Q: The target is a DUF732 domain-containing protein: MRKTLTAIALLCLATPWSANAEPSKEDRVKAAFQDAGIPATEHHPAMLAFAVCLQRKAATHDAVVASLRSGDLKTFTKDQVESVVTISEQIWCPATDLK

The starting design is an antibody Fv: VH: QVQLPESGPRLVKPSETLSLTCSVSGESINTNNFAWTWIRQHPGKGLEWIGNIFYSGSTNYSPSLKTRLTISIDTSKNQFYLRLNSATAADTAVYYCARSWYYIFDGIERAGGMNVWGQGTTVTVSS VL: DIVMTQSPLSLPVTPGEPASISCRSSQSLVNSEGFILLDWYLQKPGQSPQLLIYLNMFHASGVPDRFSGSGSGTYFTLKISRVEAEDVGVYYCMQTLQYPHTFGQGTKVEIK

A model of the two together, with the target as the first chain:
């Protein structure tokens, strides 16, 4: 009986302070995609944002929108792809990534 | 628009140094957006990673070539280079340069997907 | 070094049919953040290689949507939903998780 209470208490100490932290980039991107009406995909929003940022190292905003519309986001509307790229740039991409 | 032509001698004698230049046109090499990679392909064989250089000058080399290999960068000429000392017939291949994305995952500098390739240059090592 | 093993090594195809190429790694290619550090390349006859898929899921610019990557851990698949004549060539997977970067042996796709 005493070991069970001790184990439960140890598990309860794992991360009490995280409940008061500011939202992570992951949480902010997820929320912003939801607010913009972006459909759920098989990828976490953070993975999609990172892929946008990689492409932005090599291409303009408009070129990345065009590439996603013809490829990975072909089922999305133009406004949805525009929002994905804009949100990713605002929340995820370092300024040095933006071509 | 971005192009990476390779250049250098097509015939190299055994024991001499194989030297190649990759000239980057259409963008500046002096950026932390990319890393610069050399790949080779032996006759009738698959692709072999040789190594890469980062904008900082740091390098990663294939262990099998490391003792003979130097990759360097000259930002003023917008070029990066491959030098392979003590060439043998086994170094006969098509050599490609490529642009990779630069990023950091898990505290490690990475040369990601090779998103632009040169046209390739054939180097023959023969007496 | 991470060993990459492709199957099949030769893949005769009929235009309009699906095709599938597998790639197995000697260890997991998933990093601590959940990304799969694997690329797919195509080398068409007489041409330089070109990037098709990066992080095993995203298309390089201009790559048609009939190409897709799937899998995780140590087993990965490149799928071509409807093969076209222009898709012939040698396909390579490459891991970028560790140095040295290593390729699979290649899969030659050719018209039957």
């Amino acid at each position: 009986m005493r070991k069970t209470l001790t184990a439960i208490a140890l598990l309860c100490l794992a991360t009490p302070w995280s409940a008061n932290a500011e939202p992570s980039k992951e949480d902010r991107v997820k929320a912003a995609f939801q607010d913009a009406g972006i459909p759920a995909t098989e990828h976490h929003p953070a993975m999609l944002a990172f892929a946008v940022c990689l492409q932005r190292k090599a291409a303009t905003h408009d070129a990345v929108v065009a590439s996603l519309r013809s490829g990975d986001l072909k089922t999305f509307t133009k406004d949805q792809v525009e929002s994905v790229v804009t949100i990713s740039e605002q929340i995820w991409c370092p300024a040095t990534d933006l071509k | 628009q971005v192009q990476l032509p390779e250049s250098g001698p097509r015939l190299v004698k055994p024991s001499e140094t194989l030297s190649l230049t990759c000239s980057v046109s259409g963008e500046s090499i002096n950026t932390n957006n990319f890393a610069w990679t050399w790949i080779r392909q032996h006759p009738g064989k698959g692709l072999e990673w040789i190594g890469n250089i980062f904008y900082s000058g740091s390098t990663n080399y294939s262990p099998s070539l490391k003792t003979r290999l130097t990759i360097s960068i000259d930002t003023s000429k917008n070029q990066f280079y491959l030098r392979l000392n003590s060439a043998t017939a086994a170094d006969t291949a098509v050599y490609y340069c490529a642009r990779s994305w630069y990023y950091i995952f898990d505290g490690i500098e990475r040369a990601g997907g090779m998103n632009v390739w040169g046209q390739g240059t054939t180097v023959t090592v023969s007496s | 070094d991470i060993v990459m093993t492709q199957s099949p090594l030769s893949l005769p195809v009929t235009p309009g049919e699906p095709a599938s190429i597998s790639c197995r790694s000697s260890q997991s290619l998933v990093n601590s953040e959940g990304f799969i550090l694997l690329d797919w390349y195509l080398q068409k006859p007489g041409q330089s290689p070109q990037l098709l898929i990066y992080l095993n899921m995203f298309h390089a610019s201009g790559v048609p949507d009939r190409f897709s990557g799937s899998g995780s851990g140590t087993y990965f698949t490149l799928k071509i939903s409807r093969v076209e004549a222009e898709d012939v060539g040698v396909y390579y997977c490459m891991q970028t998780l560790q140095y040295p970067h290593t390729f699979g042996q290649g899969t030659k796709v050719e018209i039957k």

How does it sit on the target?

A: Every structure and change in binding here is computed, not measured. Numbering runs sequentially along each chain; antibody residues are marked heavy or light, and the rest are the target's.

The site is mostly helical. Light F35, Y54 and F58, with heavy W101 and Y103, cover a hydrophobic patch formed by the target's M47, L48, F50, A51 and L54. Heavy N33, F34 and Y102 gather around the target's K57. In a target loop, D72 hydrogen-bonds to light H59, and K74 forms a salt bridge with light D65.

Q: Light Y54, in the framework, rests against A51 and L54 and hydrogen-bonds to Q55. Suppose someone swaps in light Y54W. Is that an upgrade?

A: No, a large predicted downgrade from the start. No reliable pose emerges. Tryptophan is bulkier and lacks the hydroxyl, so it probably fits this spot poorly.

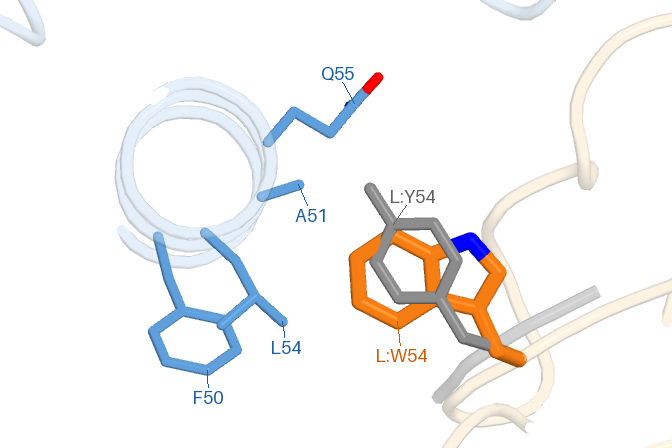
Light Y54W beside F50, A51, L54 and Q55, with the old side chain gray, the new one orange and target residues blue. Throughout, dashed lines are the polar contacts of just the one model drawn; the text follows the consensus of the predictions, so the two can differ.

Q: Light F35, in CDR-L1, lies against M47 and F50. Is light F35L a favourable change?

A: No, it is predicted to be unfavourable. The pose changes and leucine only grazes F50. The broad aromatic ring likely covers these hydrophobic side chains better.

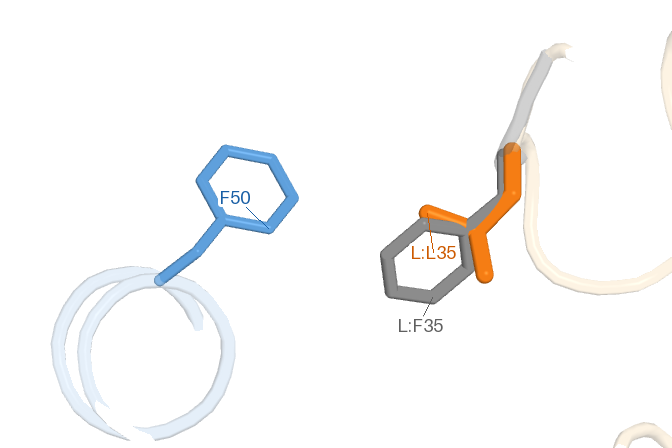
Light F35L near F50, with the old binder laid onto the new pose.

Q: Heavy F34, in CDR-H1, presses against K57 and A58. Is heavy F34Q an upgrade?

A: No, a predicted downgrade. The antibody sits differently, and glutamine finds no lasting contact. A polar amide may be a poor partner for alanine and the hydrocarbon stem of lysine.

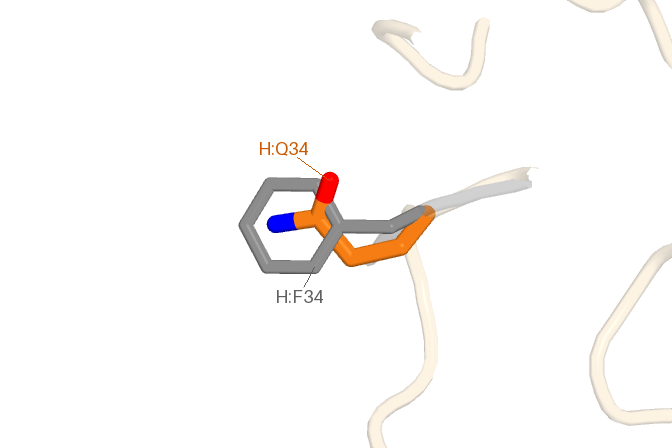
Heavy F34Q, with the old binder laid onto the new pose and no target residue close enough to draw.

Q: Back at the tyrosine touching A51, L54 and Q55, how would you characterise light Y54K?

A: Strongly unfavourable: predicted binding suffers, and the antibody cannot be placed with confidence. Lysine presumably loses the ring's packing while bringing charge to a largely nonpolar surface.

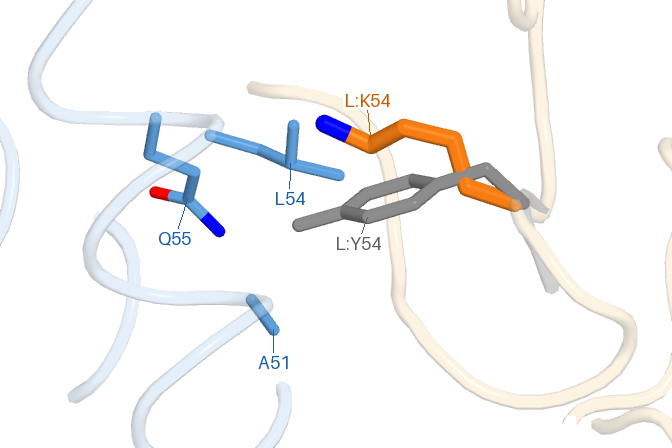
Light Y54K laid onto the earlier pose, beside A51, L54 and Q55.

Q: Could heavy F34S, replacing the ring on K57 and A58, weaken the interaction?

A: Yes, it is predicted to weaken it greatly. There is no dependable pose to inspect, but serine is probably too small and polar to supply that packing.

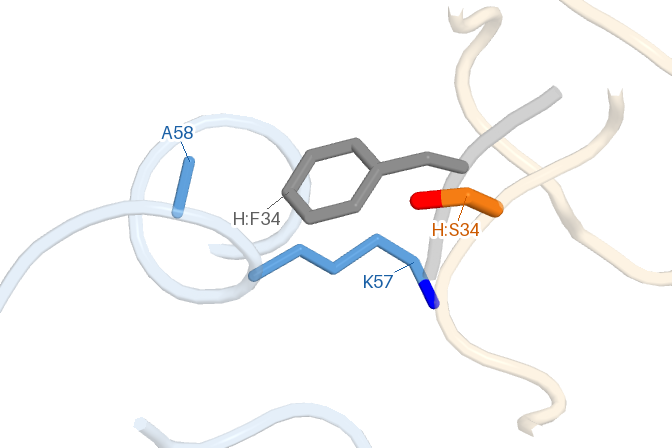
Heavy F34S beside K57 and A58.

Q: Suppose heavy F34H puts a different ring by K57 and A58. Would that be an upgrade?

A: No, a computed downgrade, though milder than with serine. Histidine just brushes both residues, suggesting that phenylalanine's size and hydrophobicity matter beyond simply having a ring.

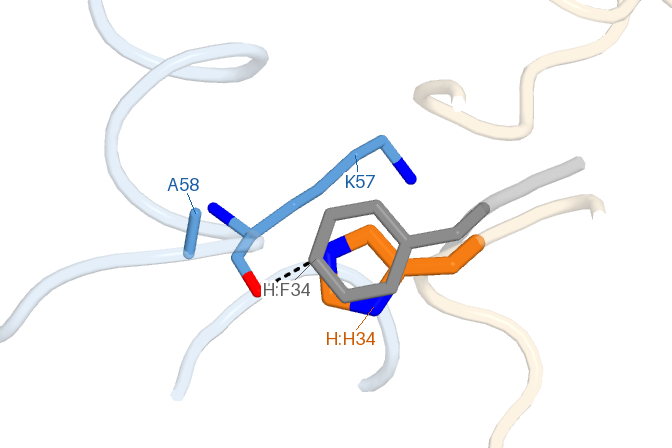
Heavy F34H beside K57 and A58.

Q: In CDR-H1, heavy N32 grazes K57, while heavy N33 packs against it and hydrogen-bonds to its backbone. Light H59, in CDR-L2, holds D72 through packing and hydrogen bonds. Is heavy N32K + heavy N33G + light H59Y favourable?

A: No, it is predicted to be very unfavourable, with no convincing pose. Lost hydrogen bonds or a positive charge near K57 could contribute, but this round cannot separate the edits.

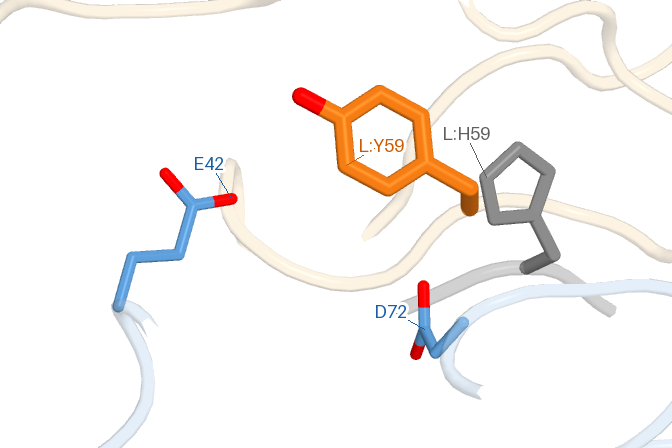
Light H59Y with E42 and D72.

Q: Heavy G107, in CDR-H3, has no regular contact with the target. Is heavy G107D an upgrade?

A: Yes, a predicted upgrade, and it is carried forward as the running best. Aspartate makes no consistent contact either, so the contacts do not explain the gain.

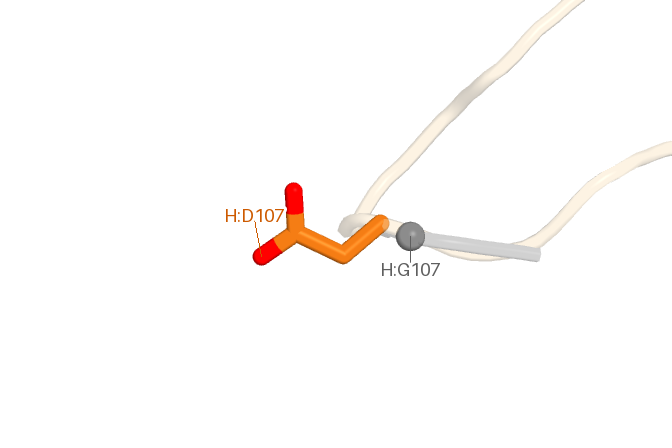
Heavy G107D, with no target residue close enough to draw.

Q: Heavy Y102, in CDR-H3, hydrogen-bonds to K57 through its own backbone. Light Y54 touches A51, L54 and Q55, and light F58, in CDR-L2, spans H43, M47, L48, A51 and D72. Characterise heavy Y102L + light Y54L + light F58L.

A: Unfavourable: predicted binding falls far below the running best. Heavy L102 keeps the backbone bond, but light L54 merely skims the target's F50 and L54, and light L58 reaches only M47 and A51. Light L55 picks up M47, while heavy F34 loses K57 and light H59 loses its packing and backbone bond to D72. The smaller light-chain side chains probably underfill the patch, though no edit is isolated.

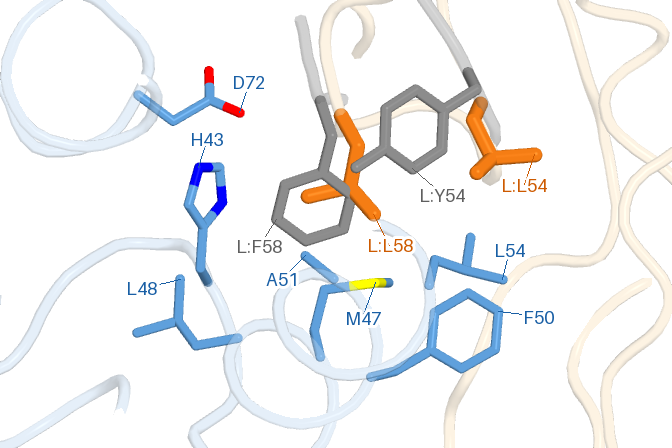
Light F58L + light Y54L among the target's H43, M47, L48, F50, A51, L54 and D72.

Q: Heavy I104, in CDR-H3, has no stable partner on the target. Could heavy I104E weaken the interaction?

A: Yes, the prediction is a severe weakening, and the pose becomes uncertain. No lost contact of the isoleucine accounts for that.

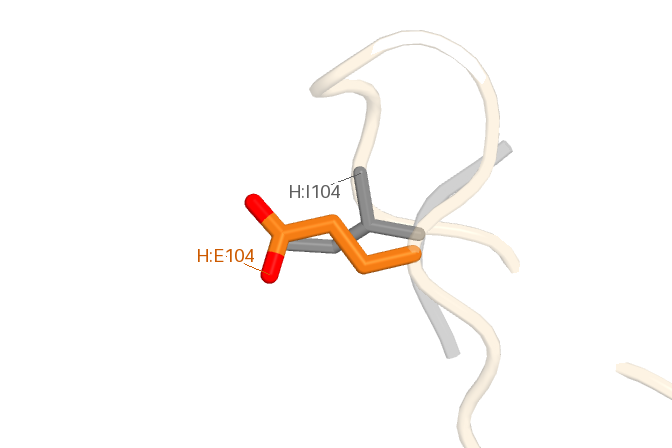
Heavy I104E laid onto the earlier pose, with no target residue close enough to draw.

Q: Light E33, in CDR-L1, only brushes M47. Suppose light E33N goes in. Is that an upgrade?

A: No, a predicted downgrade. The pose shifts and asparagine has no persistent contact. So faint an original contact hardly explains the loss.

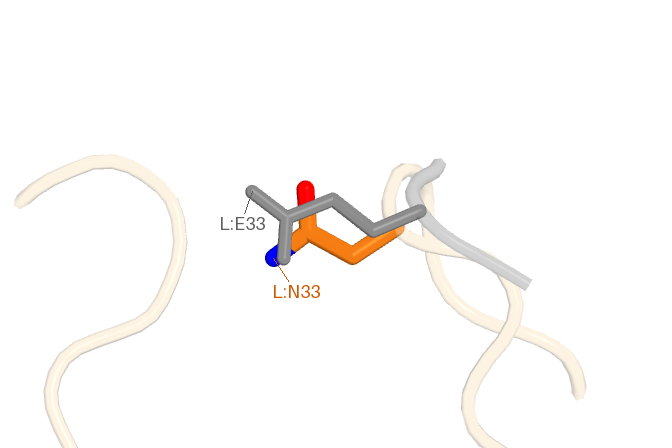
Light E33N, with the old binder laid onto the new pose and no target residue in range.

Q: Heavy W101, in CDR-H3, lies against L54 and K57 and hydrogen-bonds to the backbone of L54. Is heavy W101N favourable?

A: No, highly unfavourable in the prediction. In an altered pose, asparagine instead touches and hydrogen-bonds to H44. Tryptophan combines a broad nonpolar face with a hydrogen-bond donor, which likely anchors the loop on the helix.

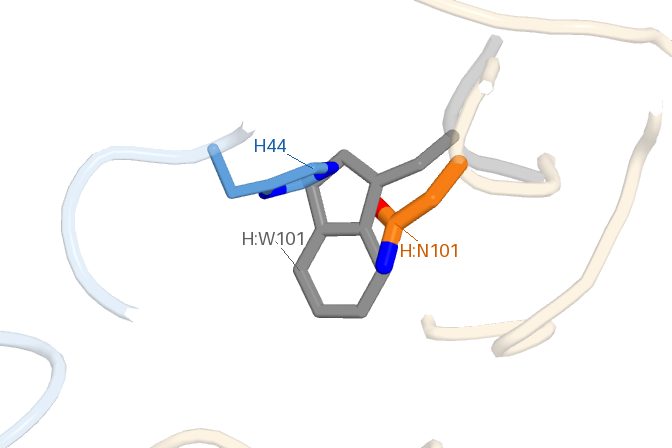
Heavy W101N near H44, with the old binder laid onto the new pose.

Q: Heavy Y102 makes that backbone bond to K57. Is heavy Y102P an upgrade?

A: No, a steep predicted downgrade, without a trustworthy pose. Proline restricts the backbone and lacks an amide hydrogen, so it may disrupt the bond or the loop's shape.

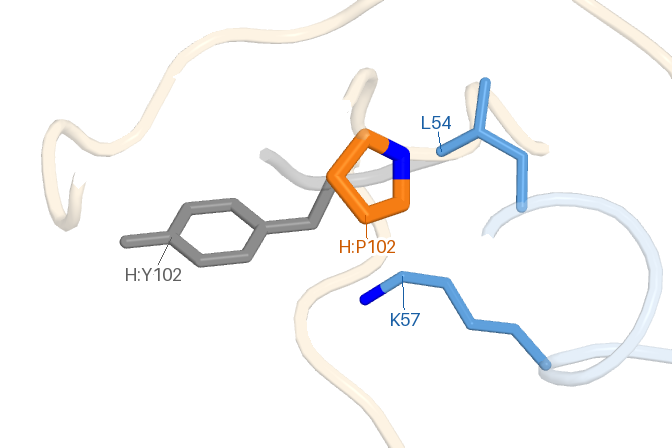
Heavy Y102P laid onto the earlier pose, beside L54 and K57.

Q: Returning to the glutamate that skims M47, what is the effect of light E33F?

A: Neutral: predicted binding is about the same, and the edit is not kept. Phenylalanine also only skims M47, so its ring apparently finds little to cover.

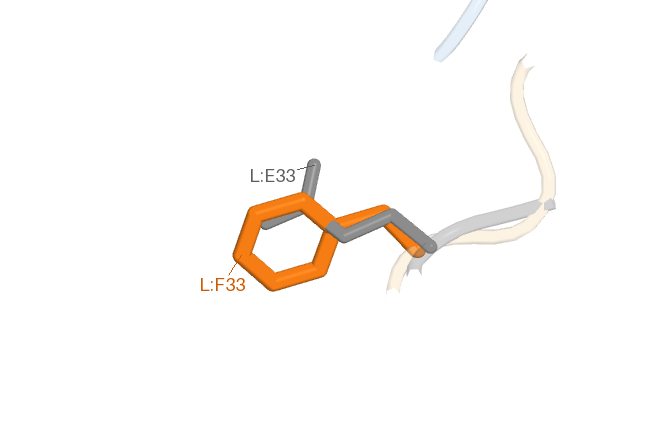
Light E33F, with no target residue close enough to draw.

Q: In the running best, heavy N33 rests on K57 and hydrogen-bonds to the backbones of K57 and D97. Light E33 and light G34 graze M47. Could heavy N33D + light E33D + light G34F weaken the interaction?

A: Yes, it is expected to weaken it sharply. The antibody repositions, heavy D33 just reaches E42, and neither edited light residue holds a contact. Aspartate lacks asparagine's side-chain donor for backbone carbonyls, a plausible cause, though the other edits may share the blame.

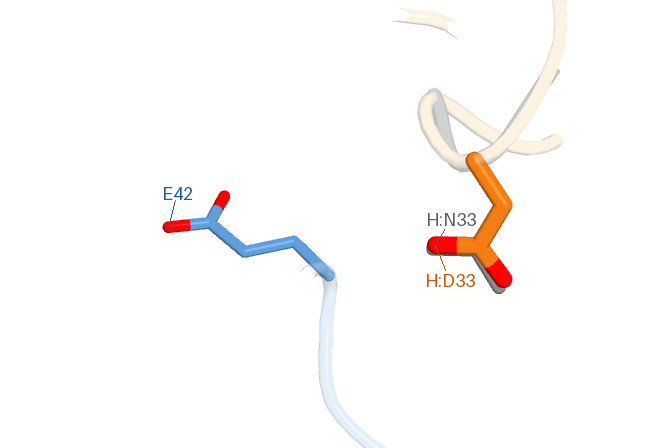
Heavy N33D near E42, with the old binder laid onto the new pose.

Q: Light M57, in CDR-L2, sits against H43 and M47. Suppose someone swaps in light M57G. Would that be an upgrade?

A: Yes, a large predicted upgrade, and it joins heavy G107D in the running best. Glycine only brushes H43 and D72, but light F35 gains packing against A46 and W92. Meanwhile heavy Y103 loses L54, and light E33 comes near the similarly charged E26. Removing the side chain may let the light chain settle into a fit that outweighs those costs.

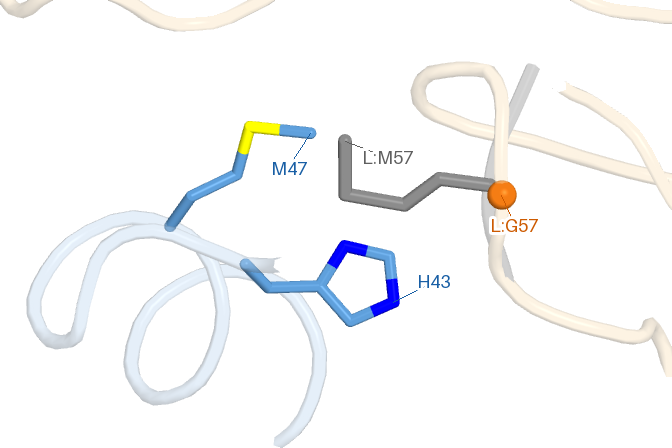
Light M57G beside H43 and M47.

Q: Light E33 is now near E26, light F35 covers A46, M47, F50 and W92, and light G57 grazes H43 and D72. Is light E33M + light F35H + light G57E favourable?

A: No, it is predicted to be far worse, with no well-defined pose. Any relief of charge repulsion is probably outweighed by the more polar ring, the side chain replacing glycine, or both.

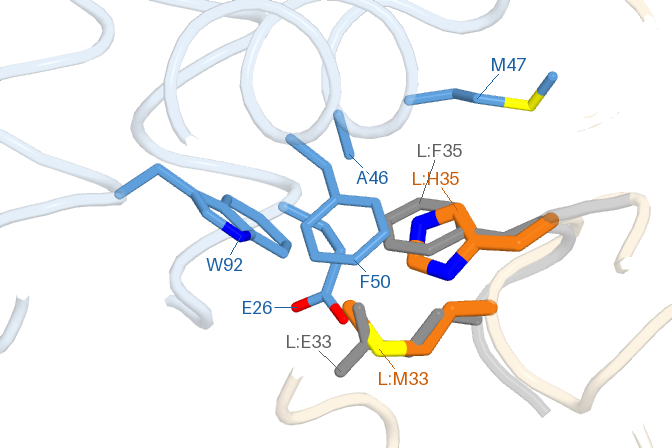
Light F35H + light E33M laid onto the earlier pose, with E26, A46, M47, F50 and W92.

Q: In CDR-H3, heavy Y102 has its backbone bond to K57, while heavy I104 and heavy G112 make no lasting contact. Is heavy Y102S + heavy I104E + heavy G112V an upgrade?

A: Yes, a predicted upgrade, and all three edits enter the running best. Serine keeps the backbone bond, glutamate has no steady partner, valine packs against L54, and heavy W101 gains Q55. The added packing may help, but no edit can take sole credit. Heavy I104E is very harmful alone in an earlier design, so its effect either depends on context or is outweighed here.

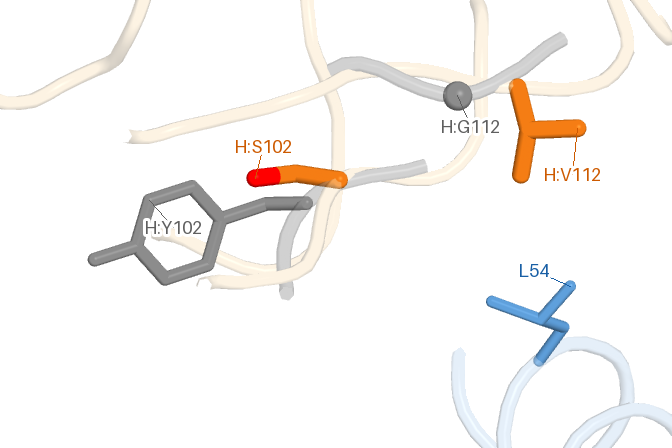
Heavy Y102S + heavy G112V with L54.

Q: Which design comes out best overall?

A: The one carrying heavy Y102S + heavy I104E + heavy G107D + heavy G112V + light M57G: VH: QVQLPESGPRLVKPSETLSLTCSVSGESINTNNFAWTWIRQHPGKGLEWIGNIFYSGSTNYSPSLKTRLTISIDTSKNQFYLRLNSATAADTAVYYCARSWSYEFDDIERAVGMNVWGQGTTVTVSS VL: DIVMTQSPLSLPVTPGEPASISCRSSQSLVNSEGFILLDWYLQKPGQSPQLLIYLNGFHASGVPDRFSGSGSGTYFTLKISRVEAEDVGVYYCMQTLQYPHTFGQGTKVEIK

It is predicted to bind far better than the start, and its interface is modelled with confidence.

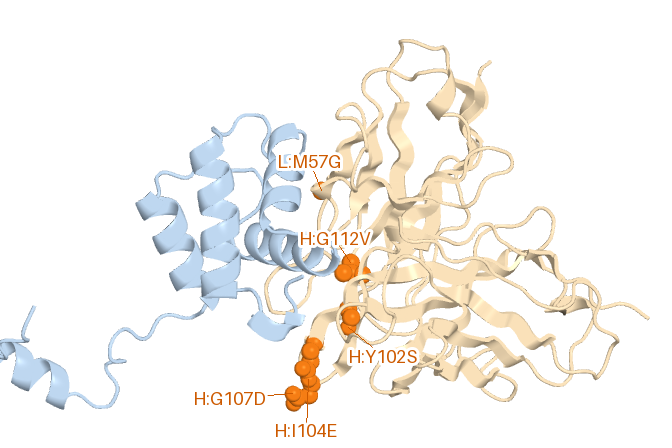
The whole final complex, with the target pale blue, the binder pale orange and side chains that differ from the start as orange spheres.

Q: What does this target want from a binder?

A: The predictions favour aromatic side chains over its hydrophobic helical face: light F35 on M47, F50 and W92, light F58 on H43, M47, L48 and A51, and heavy F34 on K57 and A58. Light Y54 and heavy W101 each pair ring packing with a hydrogen bond. Polar contacts border the patch, with heavy N33 bonding to the backbones of K57 and D97, light H59 to D72 and light D65 to K74, though none of these is changed alone.

They also favour glycine at light position 57. Heavy position 102 seems to need its backbone bond more than its ring, and a small hydrophobic side chain at heavy position 112 can reach L54.

They disfavour smaller or more polar replacements for the key aromatics, tryptophan at light position 54 and proline at heavy position 102. Positions with little contact still call for care, since edits there can move predicted binding in either direction.